Target, the transcriptional regulator MntR: MTATRTEQYIETIYEIVKKKGYARVKDVSQVLEVGLSAVSEMFKKLDEEGYVNYEKYGGVTLTDNGEKLAIKLSEKHRTLREFLIILGIDEKMADDEACEIEHVVKRETMDRLTKFVDFIHRHENPLWLERFKEYYETGKLDECPRTIKKRKDTKH

Starting nanobody, numbered sequentially along its chain: QVQLQESGGGLVQAGGSLRLSCAASGRYRSLSGMGWFRQAPGKEREFVTAIRLISDYANYADSVKGRFTISRDNAKNTAYLQMNSLKPEDTAVYYCAGTGGILRRDPKNYSYWGQGTQVTVSS

The site is largely helical. The binder's CDR1 lies along target residues Arg78, Arg81 and Glu82 and reaches the acidic Glu11, Asp95 and Glu102. CDR2 extends from the target's Arg78 toward Asp118, His121 and Arg122, while CDR3 meets Arg81 and His121. All structures and effects are computed, not measured, and reflect how a predictive model rates the interface.

## Mutant 1

Aspartate in place of Leu31, in CDR1, is predicted to diminish binding. Leucine hydrogen-bonds through its backbone to the target's Arg78, whereas the mutant has no reliable docked structure. The hydrophobic side chain may help shape the loop.

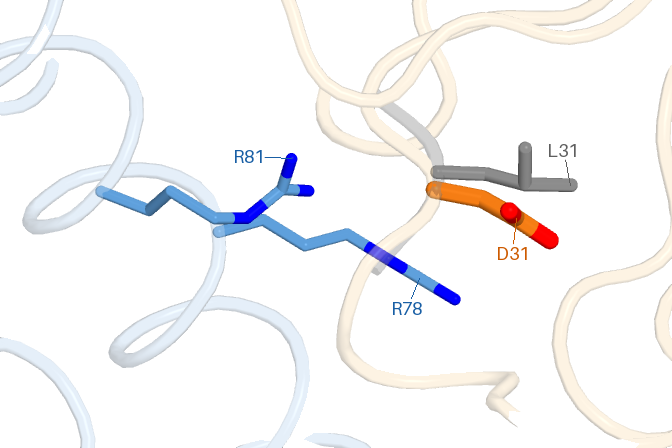
Aspartate in place of Leu31 near target Arg78 and Arg81, with the old side chain gray, the new one orange and target residues blue. Only one of the repeated predictions is pictured each time, with dashes for its possible hydrogen bonds; the text follows the consensus of the predictions, so the two can differ.

## Mutant 2

With glutamate in place of Ser32, in CDR1, computed binding goes down. Serine rests against the target's Glu82, so a longer, negative side chain could crowd or repel it, although the mutant cannot be placed confidently.

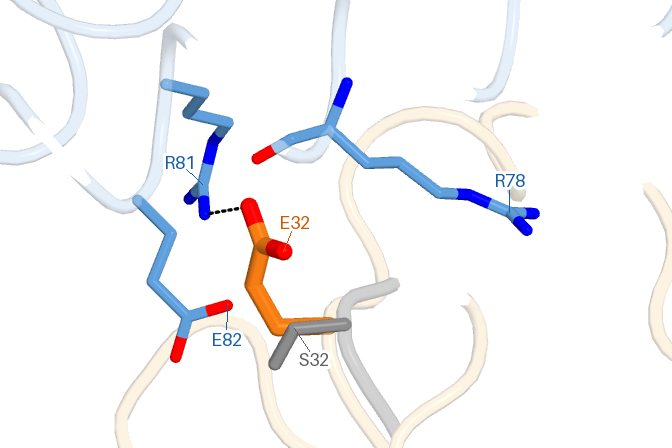
Glutamate in place of Ser32, with target Arg78, Arg81 and Glu82.

## Mutant 3

Predicted affinity increases with three CDR3 replacements: threonine in place of Gly101, leucine in place of Ile102 and serine in place of Asn109. Threonine packs against the target's Glu91, which glycine only grazed. Leucine keeps isoleucine's contact with target His121 and adds Ile86, while position 109 still makes no lasting contact. The binder's Ser32 also gains a hydrogen bond to Glu82. Fuller packing may explain the gain, but no single replacement can be credited. This mutant becomes the running best.

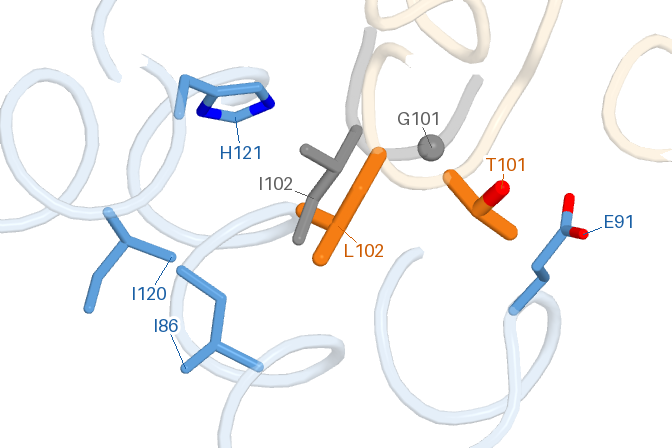
Leucine in place of Ile102 and threonine in place of Gly101, with target Ile86, Glu91, Ile120 and His121.

## Mutant 4

Serine in place of Gly100, in CDR3, gives a poorer predicted binder. It retains the backbone hydrogen bond to the target's Arg81 and adds a hydrogen bond to Glu91, so the contacts do not explain the loss. The loop may need glycine's conformational freedom.

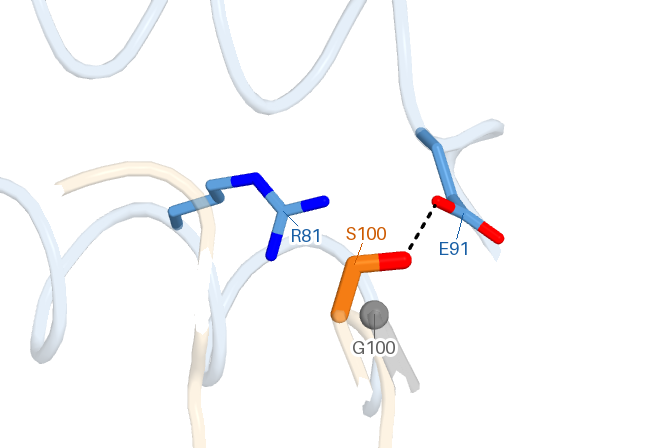
Serine in place of Gly100, with target Arg81 and Glu91.

## Mutant 5

Leucine in place of Tyr28, in CDR1, is predicted to diminish binding. The backbone still bonds to the target's Arg78, but the ring's packing against that arginine disappears. New contacts from the binder's Arg29 to target Glu15 and Ser74 apparently do not compensate.

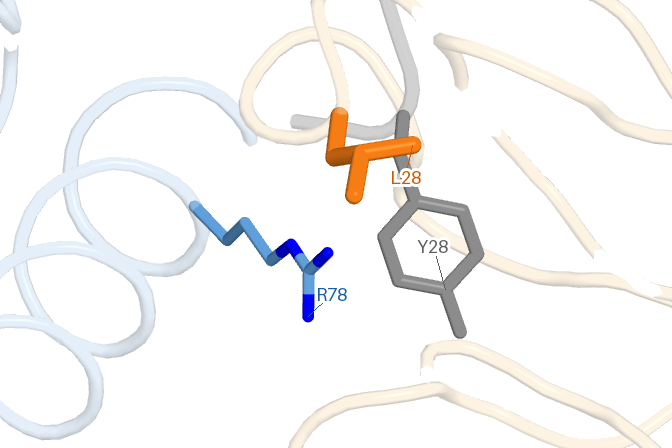
Leucine in place of Tyr28, with target Arg78.

## Mutant 6

Computed binding goes down with glutamate in place of Arg52, in CDR2. Contact with the target's His121 survives, but the salt bridges to Glu82 and Asp118 are lost. Placing a negative charge near these two acids is plausibly unfavorable.

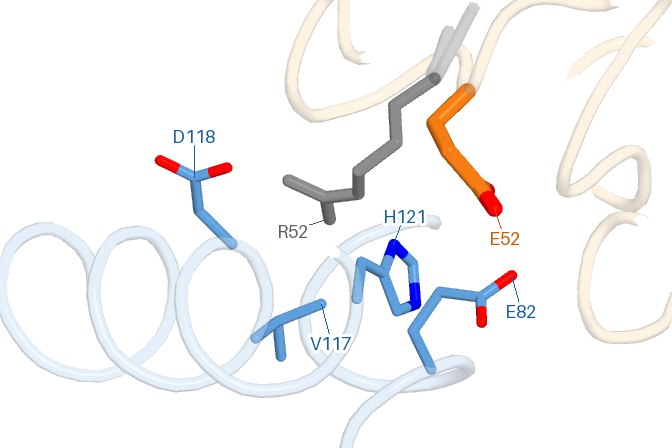
Glutamate in place of Arg52, with target Glu82, Val117, Asp118 and His121.

## Mutant 7

Serine in place of Arg27, in CDR1, leaves predicted affinity essentially unchanged. Arginine's salt bridge to the target's Asp95 vanishes and serine forms nothing lasting, suggesting that the bridge contributes little. The running best keeps arginine.

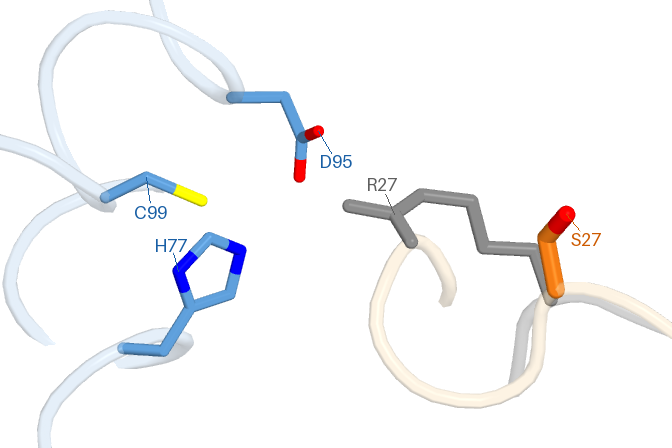
Serine in place of Arg27, with target His77, Asp95 and Cys99.

## Mutant 8

Lysine in place of Ser32, tyrosine in place of Leu53 and tyrosine in place of Gly100 together make a much poorer predicted binder. The original residues, spread over all three CDRs, contact the target's Glu82, Arg78 and Arg81, respectively. No dependable binding arrangement emerges. Added bulk may be responsible, but the replacements cannot be judged separately.

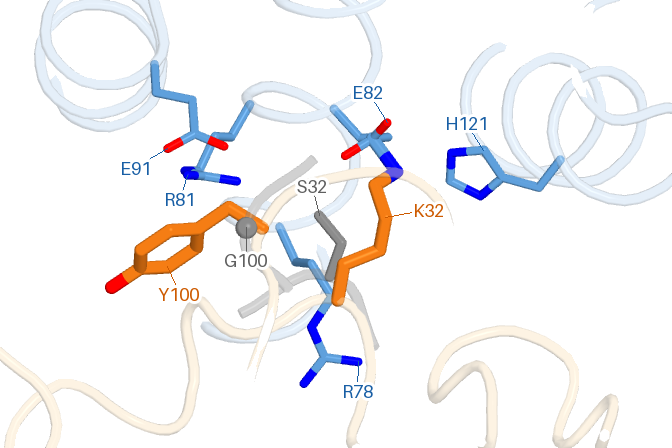
Tyrosine in place of Gly100 and lysine in place of Ser32, with target Arg78, Arg81, Glu82, Glu91 and His121.

## Mutant 9

Phenylalanine in place of Leu102, in CDR3, is predicted to boost binding. The ring keeps leucine's contacts with the target's Ile86 and His121 and also reaches Ile85, probably covering this hydrophobic patch more fully. Elsewhere, the binder's Tyr28 stops packing against Arg78, and framework Ala75 takes over from Asn77 in bonding to target Lys18. This mutant is the new running best.

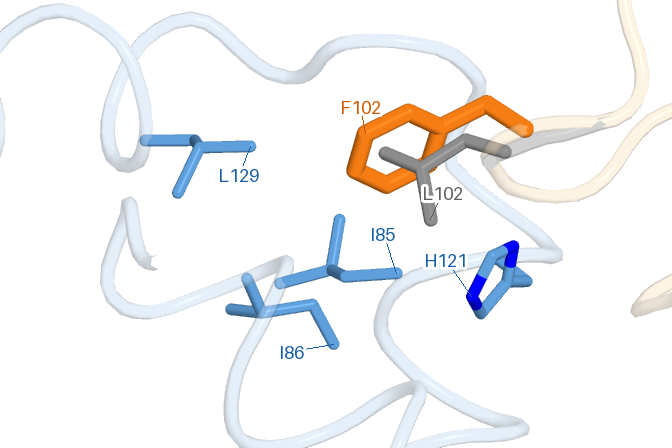
Phenylalanine in place of Leu102, with target Ile85, Ile86, His121 and Leu129.

## Mutant 10

With tryptophan in place of Tyr28, predicted affinity decreases. The larger ring preserves the backbone bond to the target's Arg78 and adds packing against Tyr14, Ser74 and Arg78, while the binder's Ile54 loses target Glu75. These contacts offer no clear explanation, though both a larger ring and leucine have now fared worse than tyrosine.

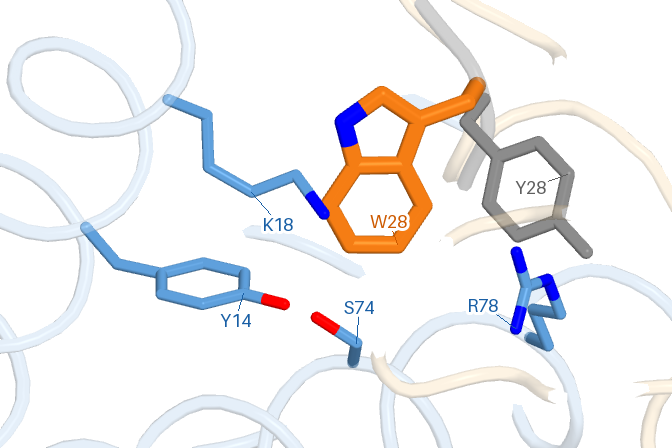
Tryptophan in place of Tyr28, with target Tyr14, Lys18, Ser74 and Arg78.

## Mutant 11

Computed binding stays about level with isoleucine in place of Thr99, in CDR3. Neither residue touches the target consistently. The binder's Ser32 gains a hydrogen bond to target Arg81, while its Thr101 loses packing against Ile85. Thr99 is retained.

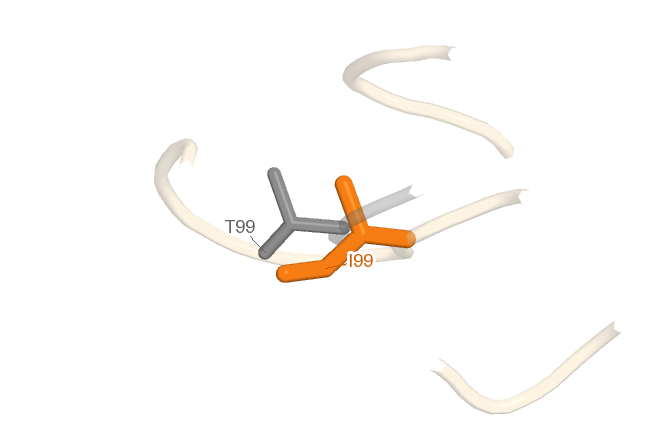
Isoleucine in place of Thr99, with no target residue near enough to be drawn.

## Mutant 12

Phenylalanine in place of Arg104, in CDR3, yields a poorer predicted binder. Arginine only brushes the target's loop residues Glu124 and Asn125, whereas the ring packs against His121. The binder's Arg52 also trades its salt bridges with Glu82 and Asp118 for one with Glu124. Losing a positive charge near Glu124 at position 104 may contribute.

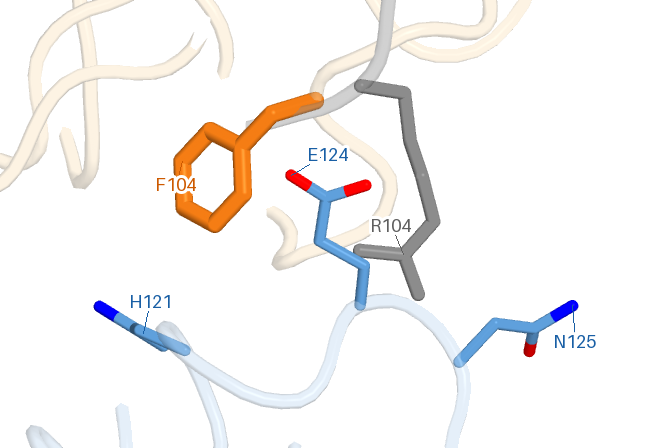
Phenylalanine in place of Arg104, with target His121, Glu124 and Asn125.

## Mutant 13

Predicted affinity decreases sharply with proline in place of Thr101. Threonine lies against the target's Ile85 and Glu91, but the mutant has no credible docking. Proline restricts the backbone and may distort the CDR3 stretch that presents Gly100 and Phe102.

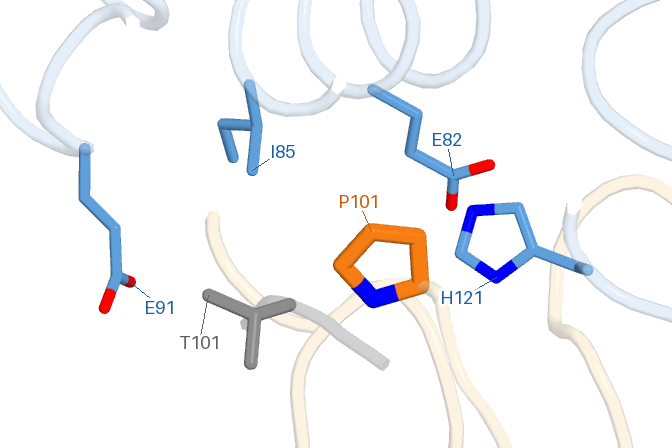
Proline in place of Thr101, laid onto the earlier design's pose, with target Glu82, Ile85, Glu91 and His121.

## Mutant 14

Arginine in place of Gly100 is predicted to diminish binding. It keeps the backbone bond to the target's Arg81 and forms a salt bridge with Glu91, but brings its positive charge close to Arg81. Repulsion may contribute, yet neutral serine also fared worse, suggesting that this position favors having no side chain.

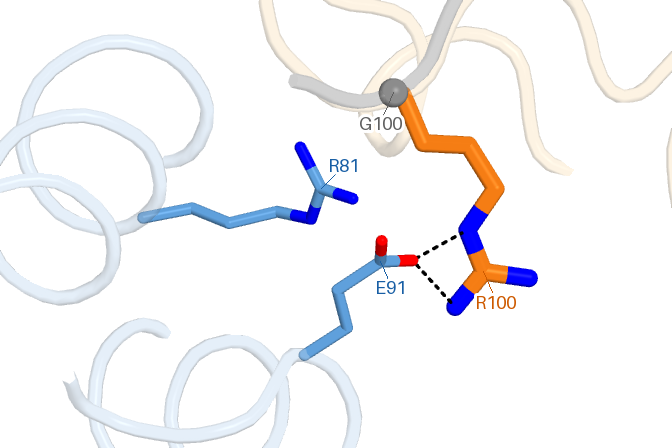
Arginine in place of Gly100, with target Arg81 and Glu91.

## Mutant 15

With proline in place of Arg29, aspartate in place of Ser55 and lysine in place of Tyr57, computed binding goes down steeply. The complex cannot be modelled with confidence. In CDR1, Arg29 had formed salt bridges with the target's Glu11 and Glu102. In CDR2, Ser55 had bonded to target Asp118 and Tyr57 had rested on Arg122, and both replacements would put like charges together. Any of the three could be responsible.

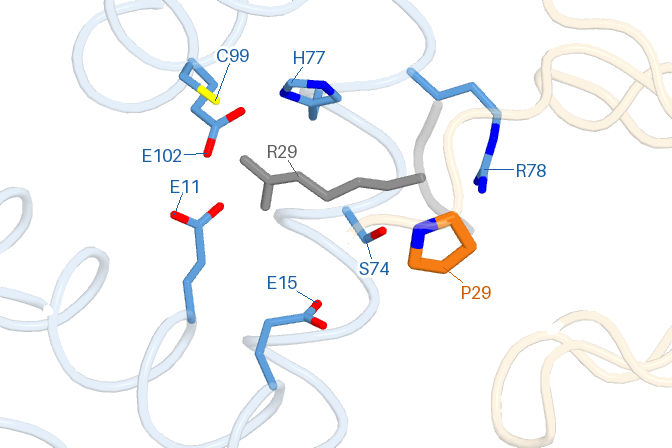
Proline in place of Arg29, laid onto the earlier design's pose, with target residues including Glu11, His77 and Glu102.

## Mutant 16

Phenylalanine in place of Tyr28, methionine in place of Leu103 and leucine in place of Arg104 make a poorer predicted binder. Phenylalanine keeps the backbone bond to the target's Arg78 and adds packing there, while both CDR3 positions lose their faint target contacts. The binder's Arg52 loses its salt bridges too. The cause is not isolated, although removing Arg104 is shared with mutant 12.

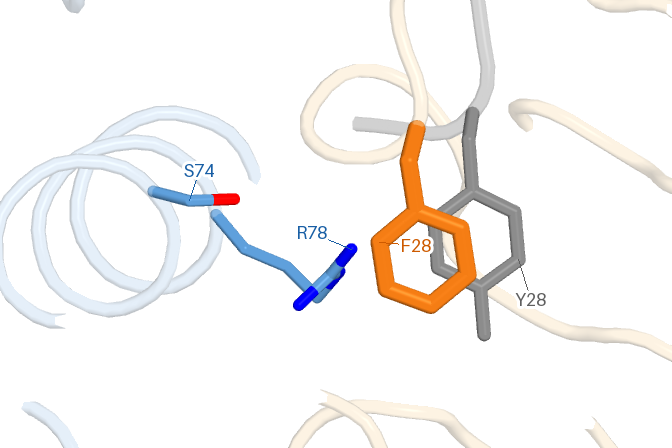
Phenylalanine in place of Tyr28, with target Ser74 and Arg78.

## Mutant 17

Tyrosine in place of Arg104 is predicted to diminish binding. It forms a hydrogen bond to the target's Asn125, which arginine scarcely reached, so direct contacts do not explain the result. Every mutant lacking Arg104 fares worse, hinting at a role in long-range attraction or loop shape.

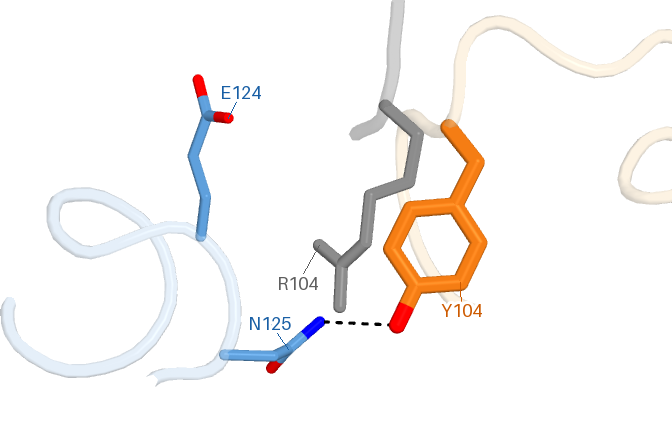
Tyrosine in place of Arg104, with target Glu124 and Asn125.

## Mutant 18

With threonine in place of Arg52, predicted affinity increases. Threonine still packs against the target's His121 but gives up the hydrogen bond to it and the salt bridges to Glu82 and Asp118. The binder's Ile54 shifts from target Glu75 to Thr79 and Thr114, and Ser32 gains a hydrogen bond to Arg81. A small, neutral residue may let CDR2 settle better, and glutamate's earlier loss may reflect its own charge more than the missing bridges. This mutant becomes the running best.

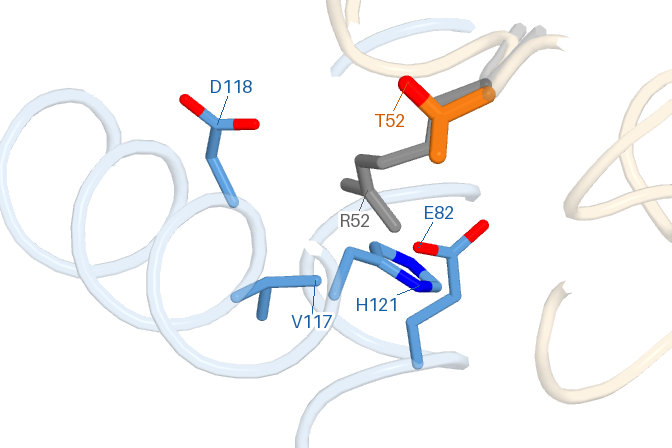
Threonine in place of Arg52, with target Glu82, Val117, Asp118 and His121.

## Overall design

Mutant 18 is the best overall, carrying Thr52, Thr101, Phe102 and Ser109. It is a far better predicted binder than the starting nanobody, with moderate confidence in the modelled interface.

Final sequence: QVQLQESGGGLVQAGGSLRLSCAASGRYRSLSGMGWFRQAPGKEREFVTAITLISDYANYADSVKGRFTISRDNAKNTAYLQMNSLKPEDTAVYYCAGTGTFLRRDPKSYSYWGQGTQVTVSS

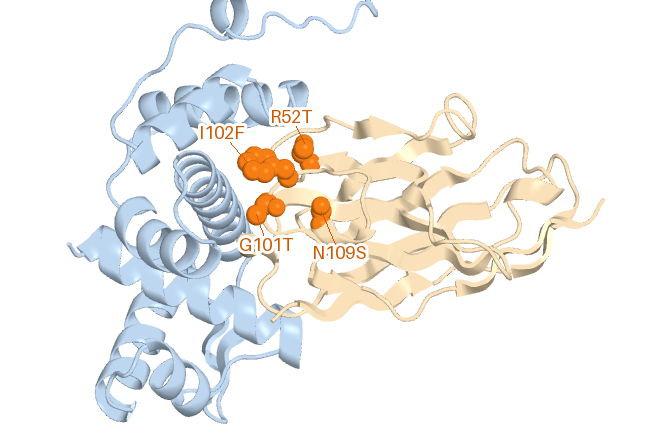
The final complex, with the target pale blue, the binder pale orange and side chains that differ from the start as orange spheres.

The predictions favor an aromatic residue at binder position 102 against the target's Ile85, Ile86 and His121, flanked by threonine at 101 and next to it glycine at 100, whose backbone bonds to Arg81. In CDR2, they favor small, neutral threonine at 52, with Ile54 lying against target Thr79, Thr114 and Val117.

CDR1 holds the target's Arg78 and Arg81 largely through its backbone, with Tyr28, Leu31 and Ser32 preferred over the alternatives tried. The binder's Arg29 pairs with target Glu11 and Glu102, though it is never tested alone. Arg104 appears worth keeping despite little contact, whereas Arg27's salt bridge appears dispensable.

The predictions disfavor acidic residues at binder positions 31, 32 and 52, side chains at 100 and proline at 101. Extra hydrogen bonds or salt bridges do not by themselves ensure better predicted binding to this site.